Q: What is the target, and what design do the trials begin from?

A: The target is an AsnC family transcriptional regulator from the Terrabacteria group, possibly one domain of it. The binder is a 90-residue minibinder. Structures and outcomes here are all computed, so every statement about binding is an inference, not an observation.

Target sequence: MASWTFLTNHAHVLLCVAHDPGIRHRDLAERVGITERAAQRIVTDLVDAGYLKREKVGRRNRYQLDPTLPLRHPLERDHAIGEILAVLQDKPGEE

Starting binder sequence: SKEIERVLEANRALYREVFKAKTTRSKLKLIAAMFLNAIEFGIYVDKEGPAKHAAEIAEMDAMMSEMSILFSALKKQNAKEEAEEAEHHH

Backbone model:
Amino acid sequence: MASWTFLTNHAHVLLCVAHDPGIRHRDLAERVGITERAAQRIVTDLVDAGYLKREKVGRRNRYQLDPTLPLRHPLERDHAIGEILAVLQDKPGEE
Amino acid sequence: SKEIERVLEANRALYREVFKAKTTRSKLKLIAAMFLNAIEFGIYVDKEGPAKHAAEIAEMDAMMSEMSILFSALKKQNAKEEAEEAEHHH
């Protein structure tokens, strides 16, 4: 089952980080199939847009996602991002 | 604008796959992917200015509106199917 072939890179990164908040950018890039620089840029985009919050735990970054955030599209306000992520039960690129 | 068109095309492809999919669970996963892709679409639209992309926005809005309705119905159907499967294992 080719479960993630249609995810854009931002979507794939968001799913990966939601499942593994402490994922290293190297591992994120490898899982998504992009460069580390692209992965870092995408994470920054998601933080700037408010979908992720960067937190420093020791020397490492962790990313928090508020699963109650509504999708920003007006017609999607009945669906929280956590509801959408929960439907995608398998880890990206695994199982 | 190239990024906007890429994301729009990705969701066009997923839209077609929703109707080909054979199971409720597969349909739900495809629609969930479309919702996540729409996040990236919104990020690019905000960066470039929505006025430049009125046609792309209208098409994405129409697709996602349709998928929101279907997603809600399929979630109810999926819960029913899972309950029926559990019942048959007794």
């Amino acid at each position: 089952m080719a479960s993630w072939t249609f995810l854009t890179n931002h979507a794939h990164v968001l799913l990966c980080v939601a499942h593994d908040p402490g994922i290293r950018h190297r591992d994120l890039a490898e899982r998504v199939g992009i460069t580390e620089r692209a992965a870092q840029r995408i994470v920054t985009d998601l933080v700037d847009a408010g979908y992720l919050k960067r937190e420093k735990v020791g020397r490492r970054n962790r990313y928090q996602l508020d699963p109650t955030l509504p999708l920003r599209h007006p017609l999607e306000r009945d669906h929280a991002i956590g509801e959408i992520l929960a439907v995608l039960q398998d880890k990206p690129g695994e199982e | 604008s190239k990024e906007i068109e890429r994301v729009l095309e990705a969701n066009r492809a997923l839209y077609r796959e929703v109707f080909k999919a054979k199971t409720t669970r597969s349909k739900l996963k495809l629609i969930a992917a479309m919702f996540l892709n729409a996040i990236e679409f919104g990020i690019y639209v905000d960066k470039e200015g929505p006025a430049k992309h009125a046609a792309e926005i209208a098409e994405m809005d129409a697709m996602m509106s349709e998928m929101s309705i279907l997603f809600s119905a399929l979630k109810k159907q999926n819960a029913k199917e899972e309950a029926e499967e559990a019942e048959h294992h007794h």

Q: How does that starting design sit on the target?

A: It uses three helices, with the middle one carrying most of the contacts. On helix 1, the binder's V7 packs on the target's T8, while A13, L14 and E17 gather around the target's F6. On helix 2, L36 packs among the target's A11, I84, L85 and L88, and F35 lies against L71, E76, H79 and I84. N37 and E40 hydrogen-bond around T8 and H10, and K29 and K47 form salt bridges with D90 and D45. On helix 3, D61 hydrogen-bonds to H73, S68 to H79, F71 packs on H79, E83, I84 and V87, and K75 pairs with E83.

Q: Trial 1 makes the substitutions V7S/A38T, on helices 1 and 2. What happens?

A: The pair outperforms the start in silico and becomes the working design. V7 packed on the target's T8, whereas S7 only grazes it. A38 had no steady contact, and T38 lightly touches E76. Elsewhere, the binder's K29 gives up its salt bridge with D90 and rests on M1, and E40 loses its hydrogen bond to T8. These contacts don't explain the gain.

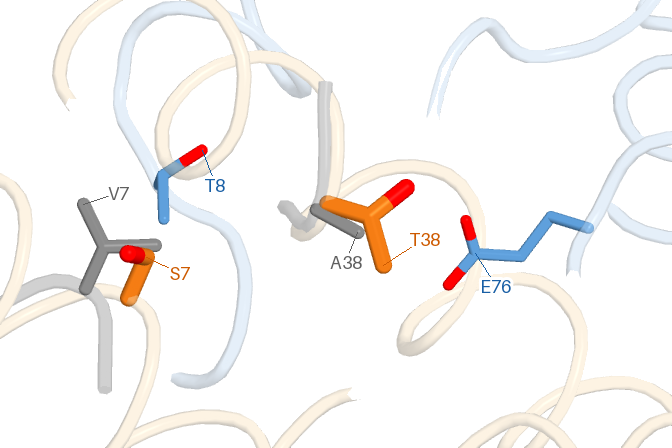
V7S/A38T in close-up, with the old side chains gray, the new ones orange, and the target's T8 and E76 blue. Only one of the repeated predictions is pictured each time, with dashes for its possible hydrogen bonds; a bond that most other predictions lack is treated as absent in the text.

Q: Trial 2 combines L14A on helix 1, I43L on helix 2 and F71Q on helix 3. How does it fare?

A: It underperforms the working design by a wide margin in silico, so none of the three is kept. L14 packs on the target's F6, I43 on D45 and A49, and F71 on H79, E83, I84 and V87. With all three changed, no clear placement on the target emerges. Putting a polar side chain where F71 offers a nonpolar ring probably hurts, but the trial can't separate the three.

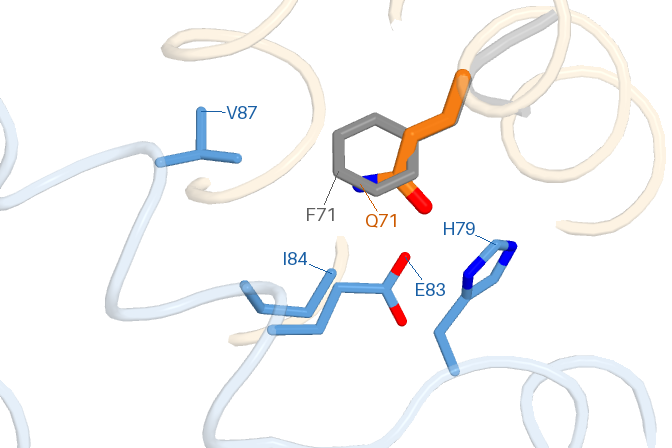
F71Q laid onto the earlier design's pose, near the target's H79, E83, I84 and V87.

Q: Trial 3 tries I43M on helix 2 with D61Q on helix 3. Does the complex hold?

A: The pair is predicted to destabilize it strongly, and the working design stands. I43 packs on the target's D45 and A49, while D61 hydrogen-bonds to H73 and also packs on H73 and L75. The model finds no dependable arrangement for the variant. Losing D61's negative charge beside H73 may contribute, though I43M could equally be involved.

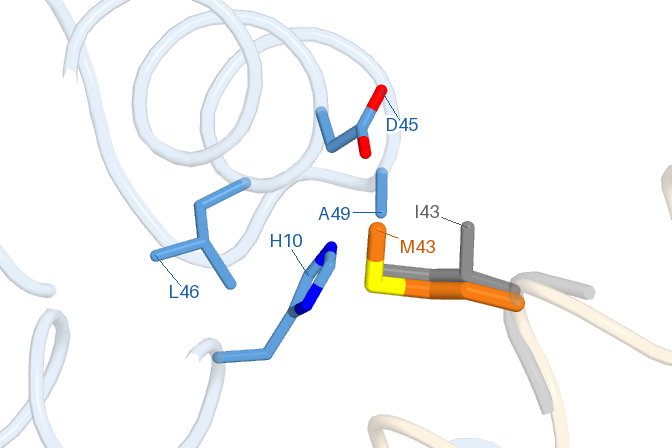
I43M laid onto the earlier design's pose, near the target's H10, D45, L46 and A49.

Q: Trial 4 changes three helix 2 residues at once: K29R/F35Y/G42W. What is the result?

A: This trio is predicted to stabilize the complex, and all three substitutions join the working design. K29 only packed on the target's M1. R29's side chain hydrogen-bonds to the backbone of V87, L88 and D90 and packs on V87 and L88. Y35 keeps F35's contacts with L71, E76, H79 and I84, and W42 packs on R72 and H73 where G42 had no steady contact. Some contacts by I39, S68 and F71 are lost. The larger side chains at 29 and 42 plausibly outweigh that, but their shares are unknown.

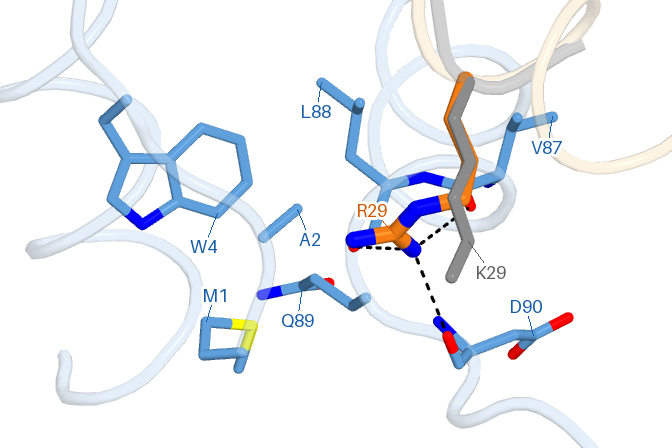
K29R in close-up, with the target's M1, A2, W4, V87, L88, Q89 and D90.

Q: Trial 5 makes R29G/D46Y, both on helix 2. How does that compare?

A: It falls far below the working design in silico and is dropped. R29 holds the backbone of the target's V87, L88 and D90, and D46 forms a salt bridge with R72. The altered binder has no trustworthy predicted position. Glycine has no side chain to replace R29's contacts, which likely matters, although D46Y changes at the same time.

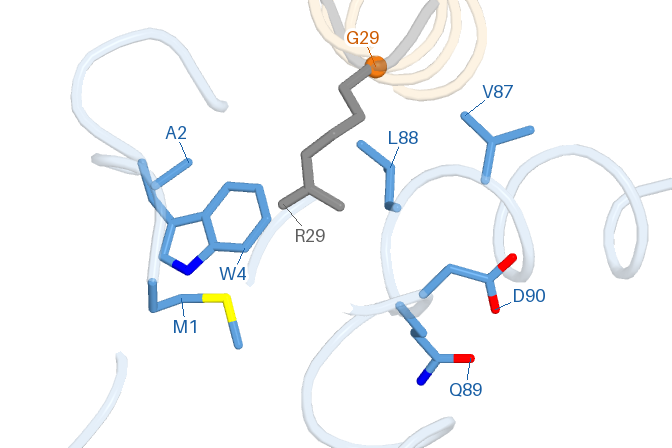
R29G laid onto the earlier design's pose, near the target's M1, A2, W4, V87, L88, Q89 and D90.

Q: Trial 6 pairs L14F on helix 1 with L28Q on helix 2. Better or worse?

A: Worse: the pair underperforms in silico, and the working design is unchanged. F14 still packs on the target's F6 and adds L7, while Q28 touches V87 as lightly as L28 did. Nothing in these contacts accounts for the drop, so added contact at position 14 is no guarantee of a better prediction.

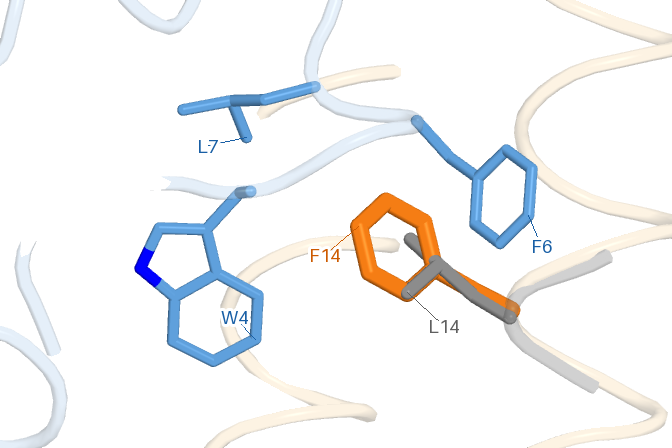
L14F in close-up, with the target's W4, F6 and L7.

Q: Trial 7 introduces two tryptophans, A10W on helix 1 and L36W on helix 2. Are they accommodated?

A: Apparently not; they are predicted to destabilize the complex severely, and neither is carried forward. A10 lightly touches the target's F6 and T8, while L36 packs on A11, I84, L85 and L88. The predicted docking becomes unreliable with both changed. Tryptophan is much larger than leucine, so crowding at position 36 is a reasonable suspicion, but A10W is not cleared.

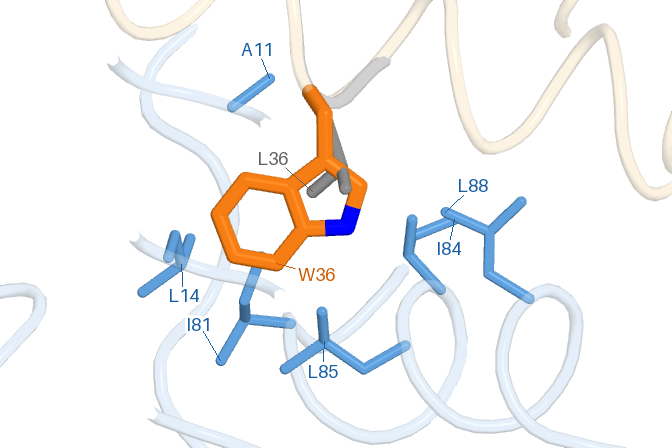
L36W laid onto the earlier design's pose, near the target's A11, L14, I81, I84, L85 and L88.

Q: Trial 8 uses arginines instead: A10R on helix 1 and K47R on helix 2. What do they do?

A: They perform about level with the working design in silico, so it stays as it was. R10's side chain gains hydrogen bonds to the backbone of the target's T5 and L7 and packs on F6. R47 keeps K47's salt bridge with D45, as its matching positive charge would allow. The extra contacts at position 10 bring no clear predicted benefit.

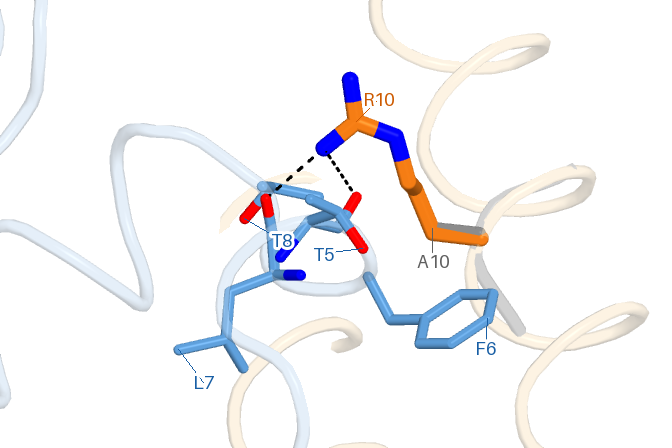
A10R in close-up, with the target's T5, F6, L7 and T8.

Q: Trial 9 makes S7N on helix 1 and I39W on helix 2. What follows?

A: A large predicted loss, and both substitutions are set aside. S7 merely grazes the target's T8, while I39 packs on Y51. The variant can't be placed with confidence. Tryptophan's bulk may fit poorly where isoleucine sits, though S7N changes alongside it.

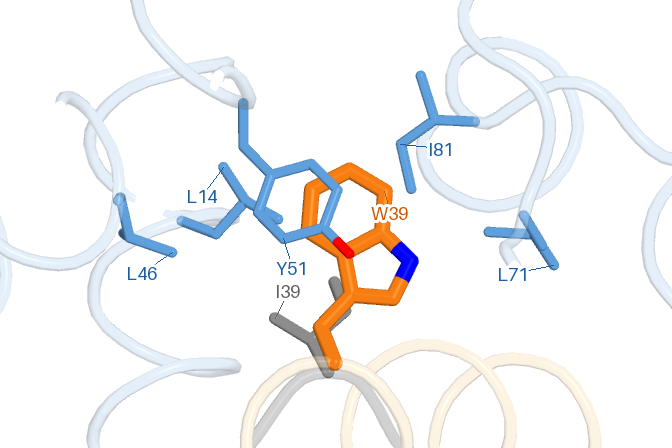
I39W in close-up, with the target's L14, L46, Y51, L71 and I81.

Q: Trial 10 tests the slimmer I39M on helix 2, together with F71E on helix 3. Does it do any better against the working design?

A: No, it underperforms heavily in silico, and the working design remains. I39 packs on the target's Y51, and F71 on H79 and I84. No consistent binding mode is predicted once both change. A charged side chain is probably a poor substitute for F71's nonpolar ring, but I39M may share the blame.

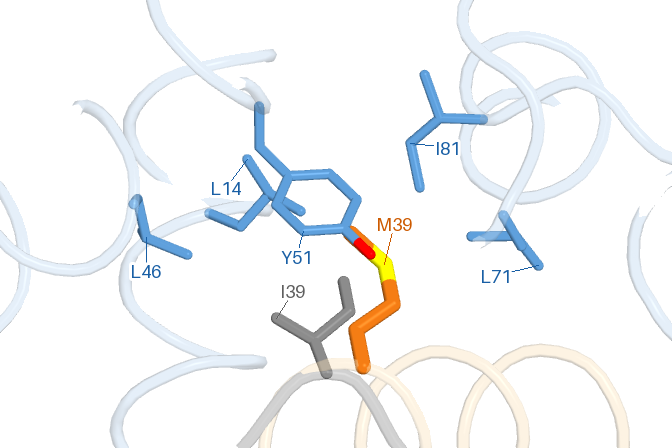
I39M laid onto the earlier design's pose, near the target's L14, L46, Y51, L71 and I81.

Q: Trial 11 trims two helix 2 residues, R25V/Y44T. Does the interface notice?

A: Hardly: the prediction is about even with the working design, which is kept. R25 packed on the target's D90, and Y44 lightly touched H10, R41 and D45; their replacements make no steady contact. Meanwhile the binder's Y35 gains a hydrogen bond to H79. The lost contacts seem to contribute little overall, or the new bond offsets them.

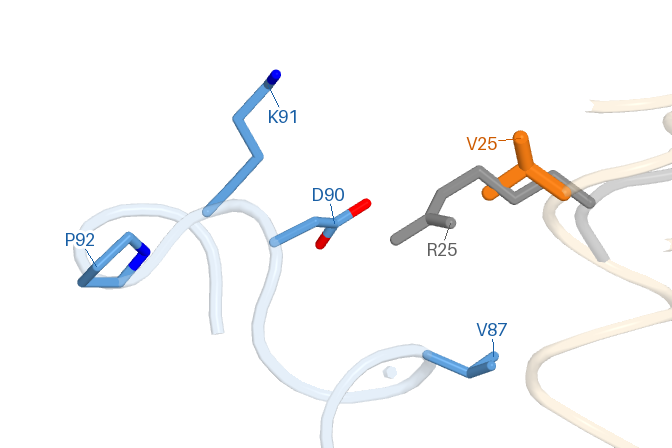
R25V in close-up, with the target's V87, D90, K91 and P92.

Q: Trial 12 combines S7G on helix 1 with D61F/K75R on helix 3. What is the outcome?

A: The trio is predicted to destabilize the complex by a large margin, and nothing is carried forward. S7 grazes the target's T8, D61 hydrogen-bonds to H73, and K75 forms a salt bridge with E83. The interface is no longer resolved in the model. K75R keeps the positive charge, whereas D61F removes a negative one, making D61F the likelier problem without proving it.

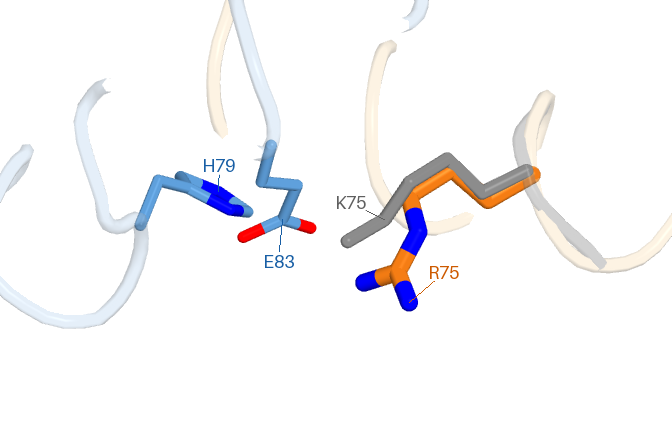
K75R laid onto the earlier design's pose, near the target's H79 and E83.

Q: Trial 13 makes R29S/I43Q, both on helix 2. How does it rank?

A: Below the working design, which is retained, though the binder still has a clear predicted pose. S29 loses R29's hydrogen bonds and only brushes the target's S3, V87 and L88. Q43 makes light contact with H10, D45 and A49 where I43 packed firmly on D45 and A49. E40 gains a hydrogen bond to T8, but K47 loses its salt bridge with D45. Serine's smaller size plausibly explains the weaker contact at 29; the blame can't be divided between the two.

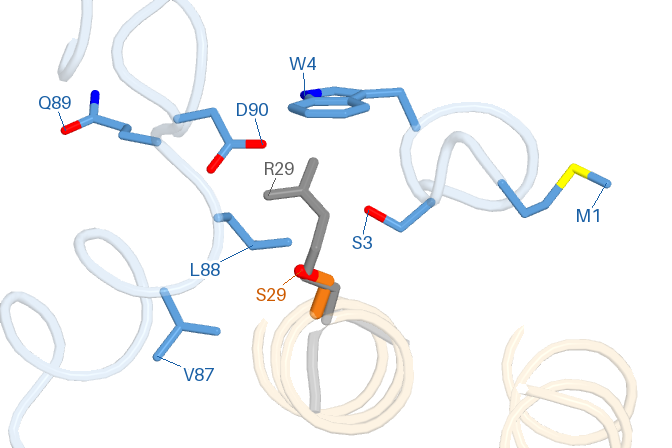
R29S in close-up, with the target's M1, S3, W4, V87, L88, Q89 and D90.

Q: Trial 14 makes L30A/T38A on helix 2, returning position 38 to its starting residue. Does this help?

A: Yes, it outperforms in silico, and both substitutions enter the working design. Neither L30 nor A30 steadily contacts the target, and A38 touches E76 as lightly as T38 did. Elsewhere, Y35 bonds to H79, E40 to T8 and W42 to E76, while D46 loses its salt bridge with R72. The added hydrogen bonds fit the improvement, but the changed residues' own contacts don't explain it.

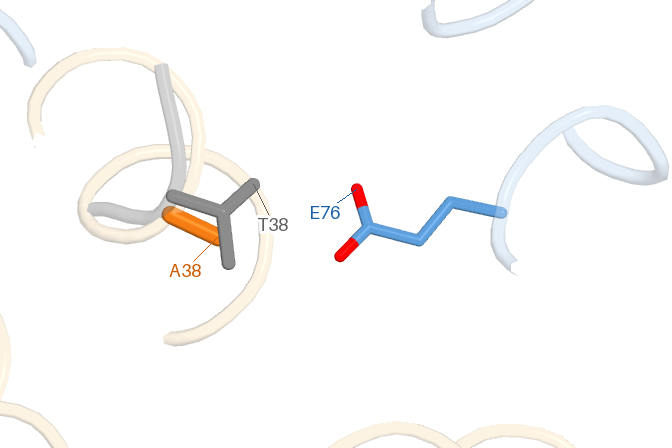
T38A in close-up, with the target's E76.

Q: Trial 15 makes L14R/E17K on helix 1 and Y35S on helix 2. What is predicted?

A: A far weaker complex, so the working design is untouched. L14 and E17 both pack on the target's F6, and Y35 packs on L71, E76, H79 and I84 while hydrogen-bonding to H79. The combined variant yields no believable pose. Serine lacks tyrosine's aromatic ring, a likely loss at 35, but all three substitutions remain suspects.

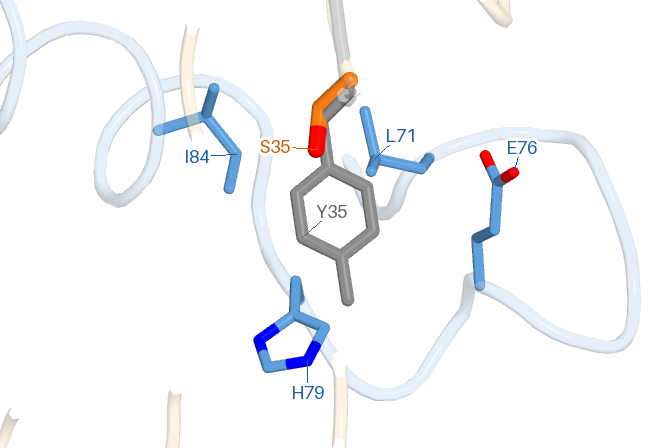
Y35S laid onto the earlier design's pose, near the target's L71, E76, H79 and I84.

Q: Trial 16 places two small polar residues on helix 2, A33S/Y44N. What happens?

A: The complex is predicted to be more stable, and both become part of the working design. S33 keeps A33's light touch on the target's L7 and L88. Y44 packed on H10 and hydrogen-bonded to D45, yet N44 has no steady contact. The gain therefore comes despite lost contact, and the interface offers no explanation.

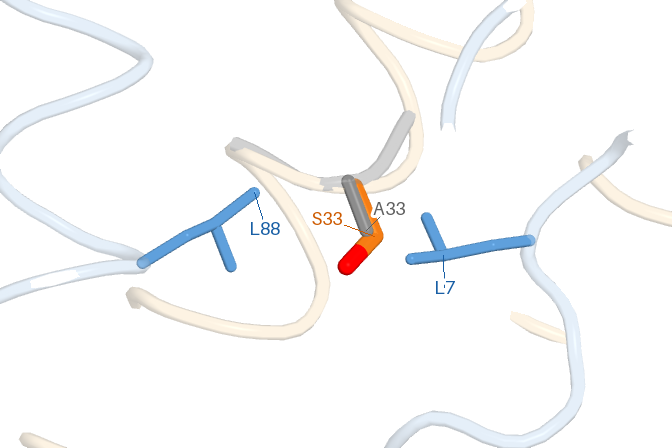
A33S in close-up, with the target's L7 and L88.

Q: Trial 17 changes R25H/Y35R on helix 2. Can position 35 carry a positive charge?

A: The prediction argues against this pair: it does much worse than the working design, which stays. R25 only skims the target's D90, K91 and P92, but Y35 has broad contact with L71, E76, H79 and I84 and a hydrogen bond to H79. The model can't settle the variant on the surface. Replacing the aromatic ring with a charged chain is the likelier fault, though R25H is not excluded.

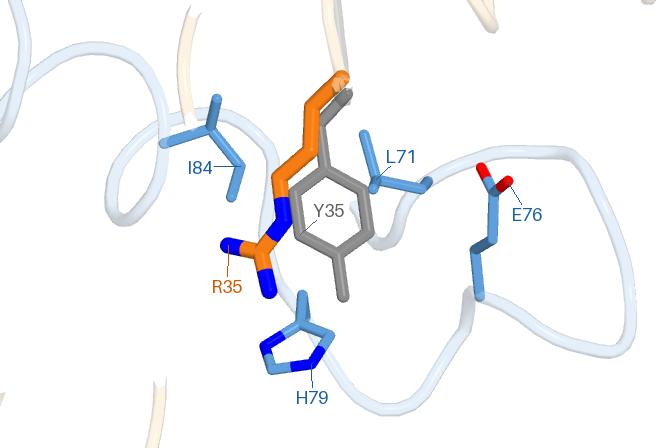
Y35R laid onto the earlier design's pose, near the target's L71, E76, H79 and I84.

Q: Trial 18 makes A13V on helix 1 and I39K on helix 2. How is it received?

A: It is strongly disfavored in silico, and neither substitution is adopted. A13 packs on the target's F6 and I39 on Y51; with both altered, the predicted pose loses its certainty. Lysine's charge probably suits position 39 poorly, since isoleucine makes a nonpolar contact there, but A13V may also contribute.

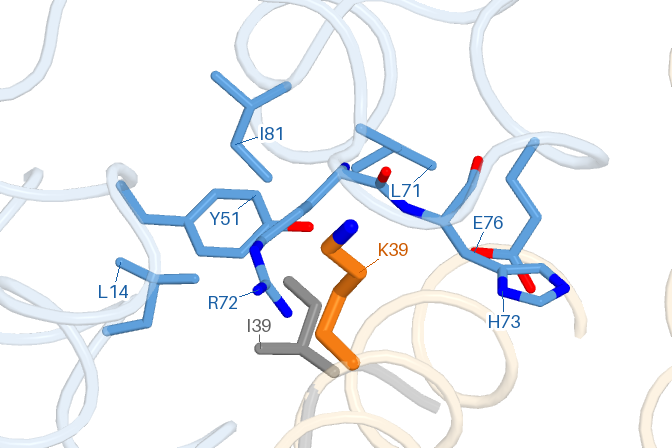
I39K laid onto the earlier design's pose, near the target's L14, Y51, L71, R72, H73, E76 and I81.

Q: Trial 19 makes S68N/S72T on helix 3. Where does it land?

A: It underperforms in silico, and the working design is kept. S68 hydrogen-bonds to the target's H79, whereas N68 only lightly touches L75 and H79. T72 gains a faint contact with H79, and L36 no longer packs on L15. Losing the S68 bond may explain part of the decline, but the pair can't be split.

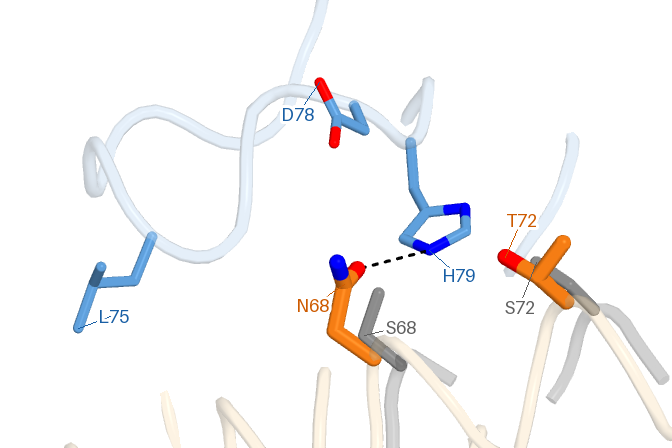
S68N/S72T in close-up, with the target's L75, D78 and H79.

Q: Which design is best overall, then?

A: The one from trial 16. It differs from the start by V7S/K29R/L30A/A33S/F35Y/G42W/Y44N, and is predicted to be far better than the start, with a confident interface.

Final binder sequence: SKEIERSLEANRALYREVFKAKTTRSKLRAIASMYLNAIEFWINVDKEGPAKHAAEIAEMDAMMSEMSILFSALKKQNAKEEAEEAEHHH

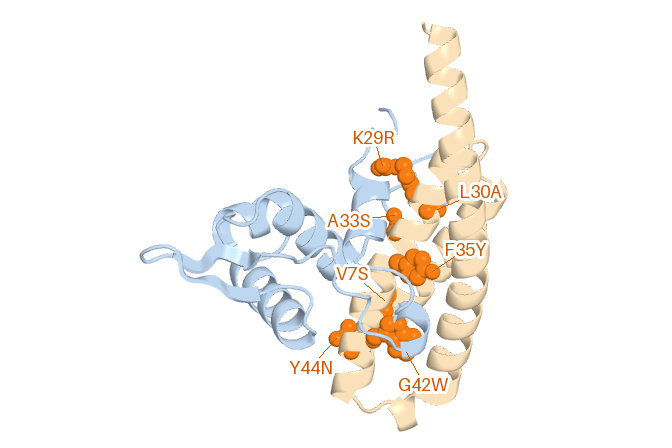
The whole final complex, with the target pale blue, the binder pale orange, and the side chains that differ from the start as orange spheres.

Q: What does this target want from a binder?

A: The predictions favor a helix 2 that presents nonpolar and aromatic side chains, framed by well-placed polar ones. Position 35 favors an aromatic residue against the target's L71, E76, H79 and I84; both trials replacing it with serine or arginine fail badly. L36 fills a nonpolar site, and tryptophan there is suspect. I39 is best left alone: tryptophan, methionine and lysine each appear in a far worse variant. I43 also looks worth keeping, since leucine, methionine and glutamine all accompany losses.

At 29, a long side chain that reaches the backbone near the target's V87 and L88 is favored; arginine appears in a gain, glycine and serine in losses. W42 adds contact with H73 and E76. N37 and E40 bond around T8 and H10 throughout but are never tested. A positive charge at 47 suits D45, and lysine and arginine appear interchangeable there.

On helix 1, leucine at 14 is favored against F6, as alanine, phenylalanine and arginine all come with declines. On helix 3, the predictions favor a nonpolar aromatic at 71, a negative charge at 61 near H73, and serine at 68 near H79. K75 pairs with E83, but its one replacement is too entangled to judge.

What to avoid is polar or charged replacements at the nonpolar contacts, and bulk where the fit is already close. Nearly every substitution came with others, so these remain leanings. Contact alone is also an imperfect guide: V7S and Y44N reduce it within improved designs, while L14F adds it within a worse one.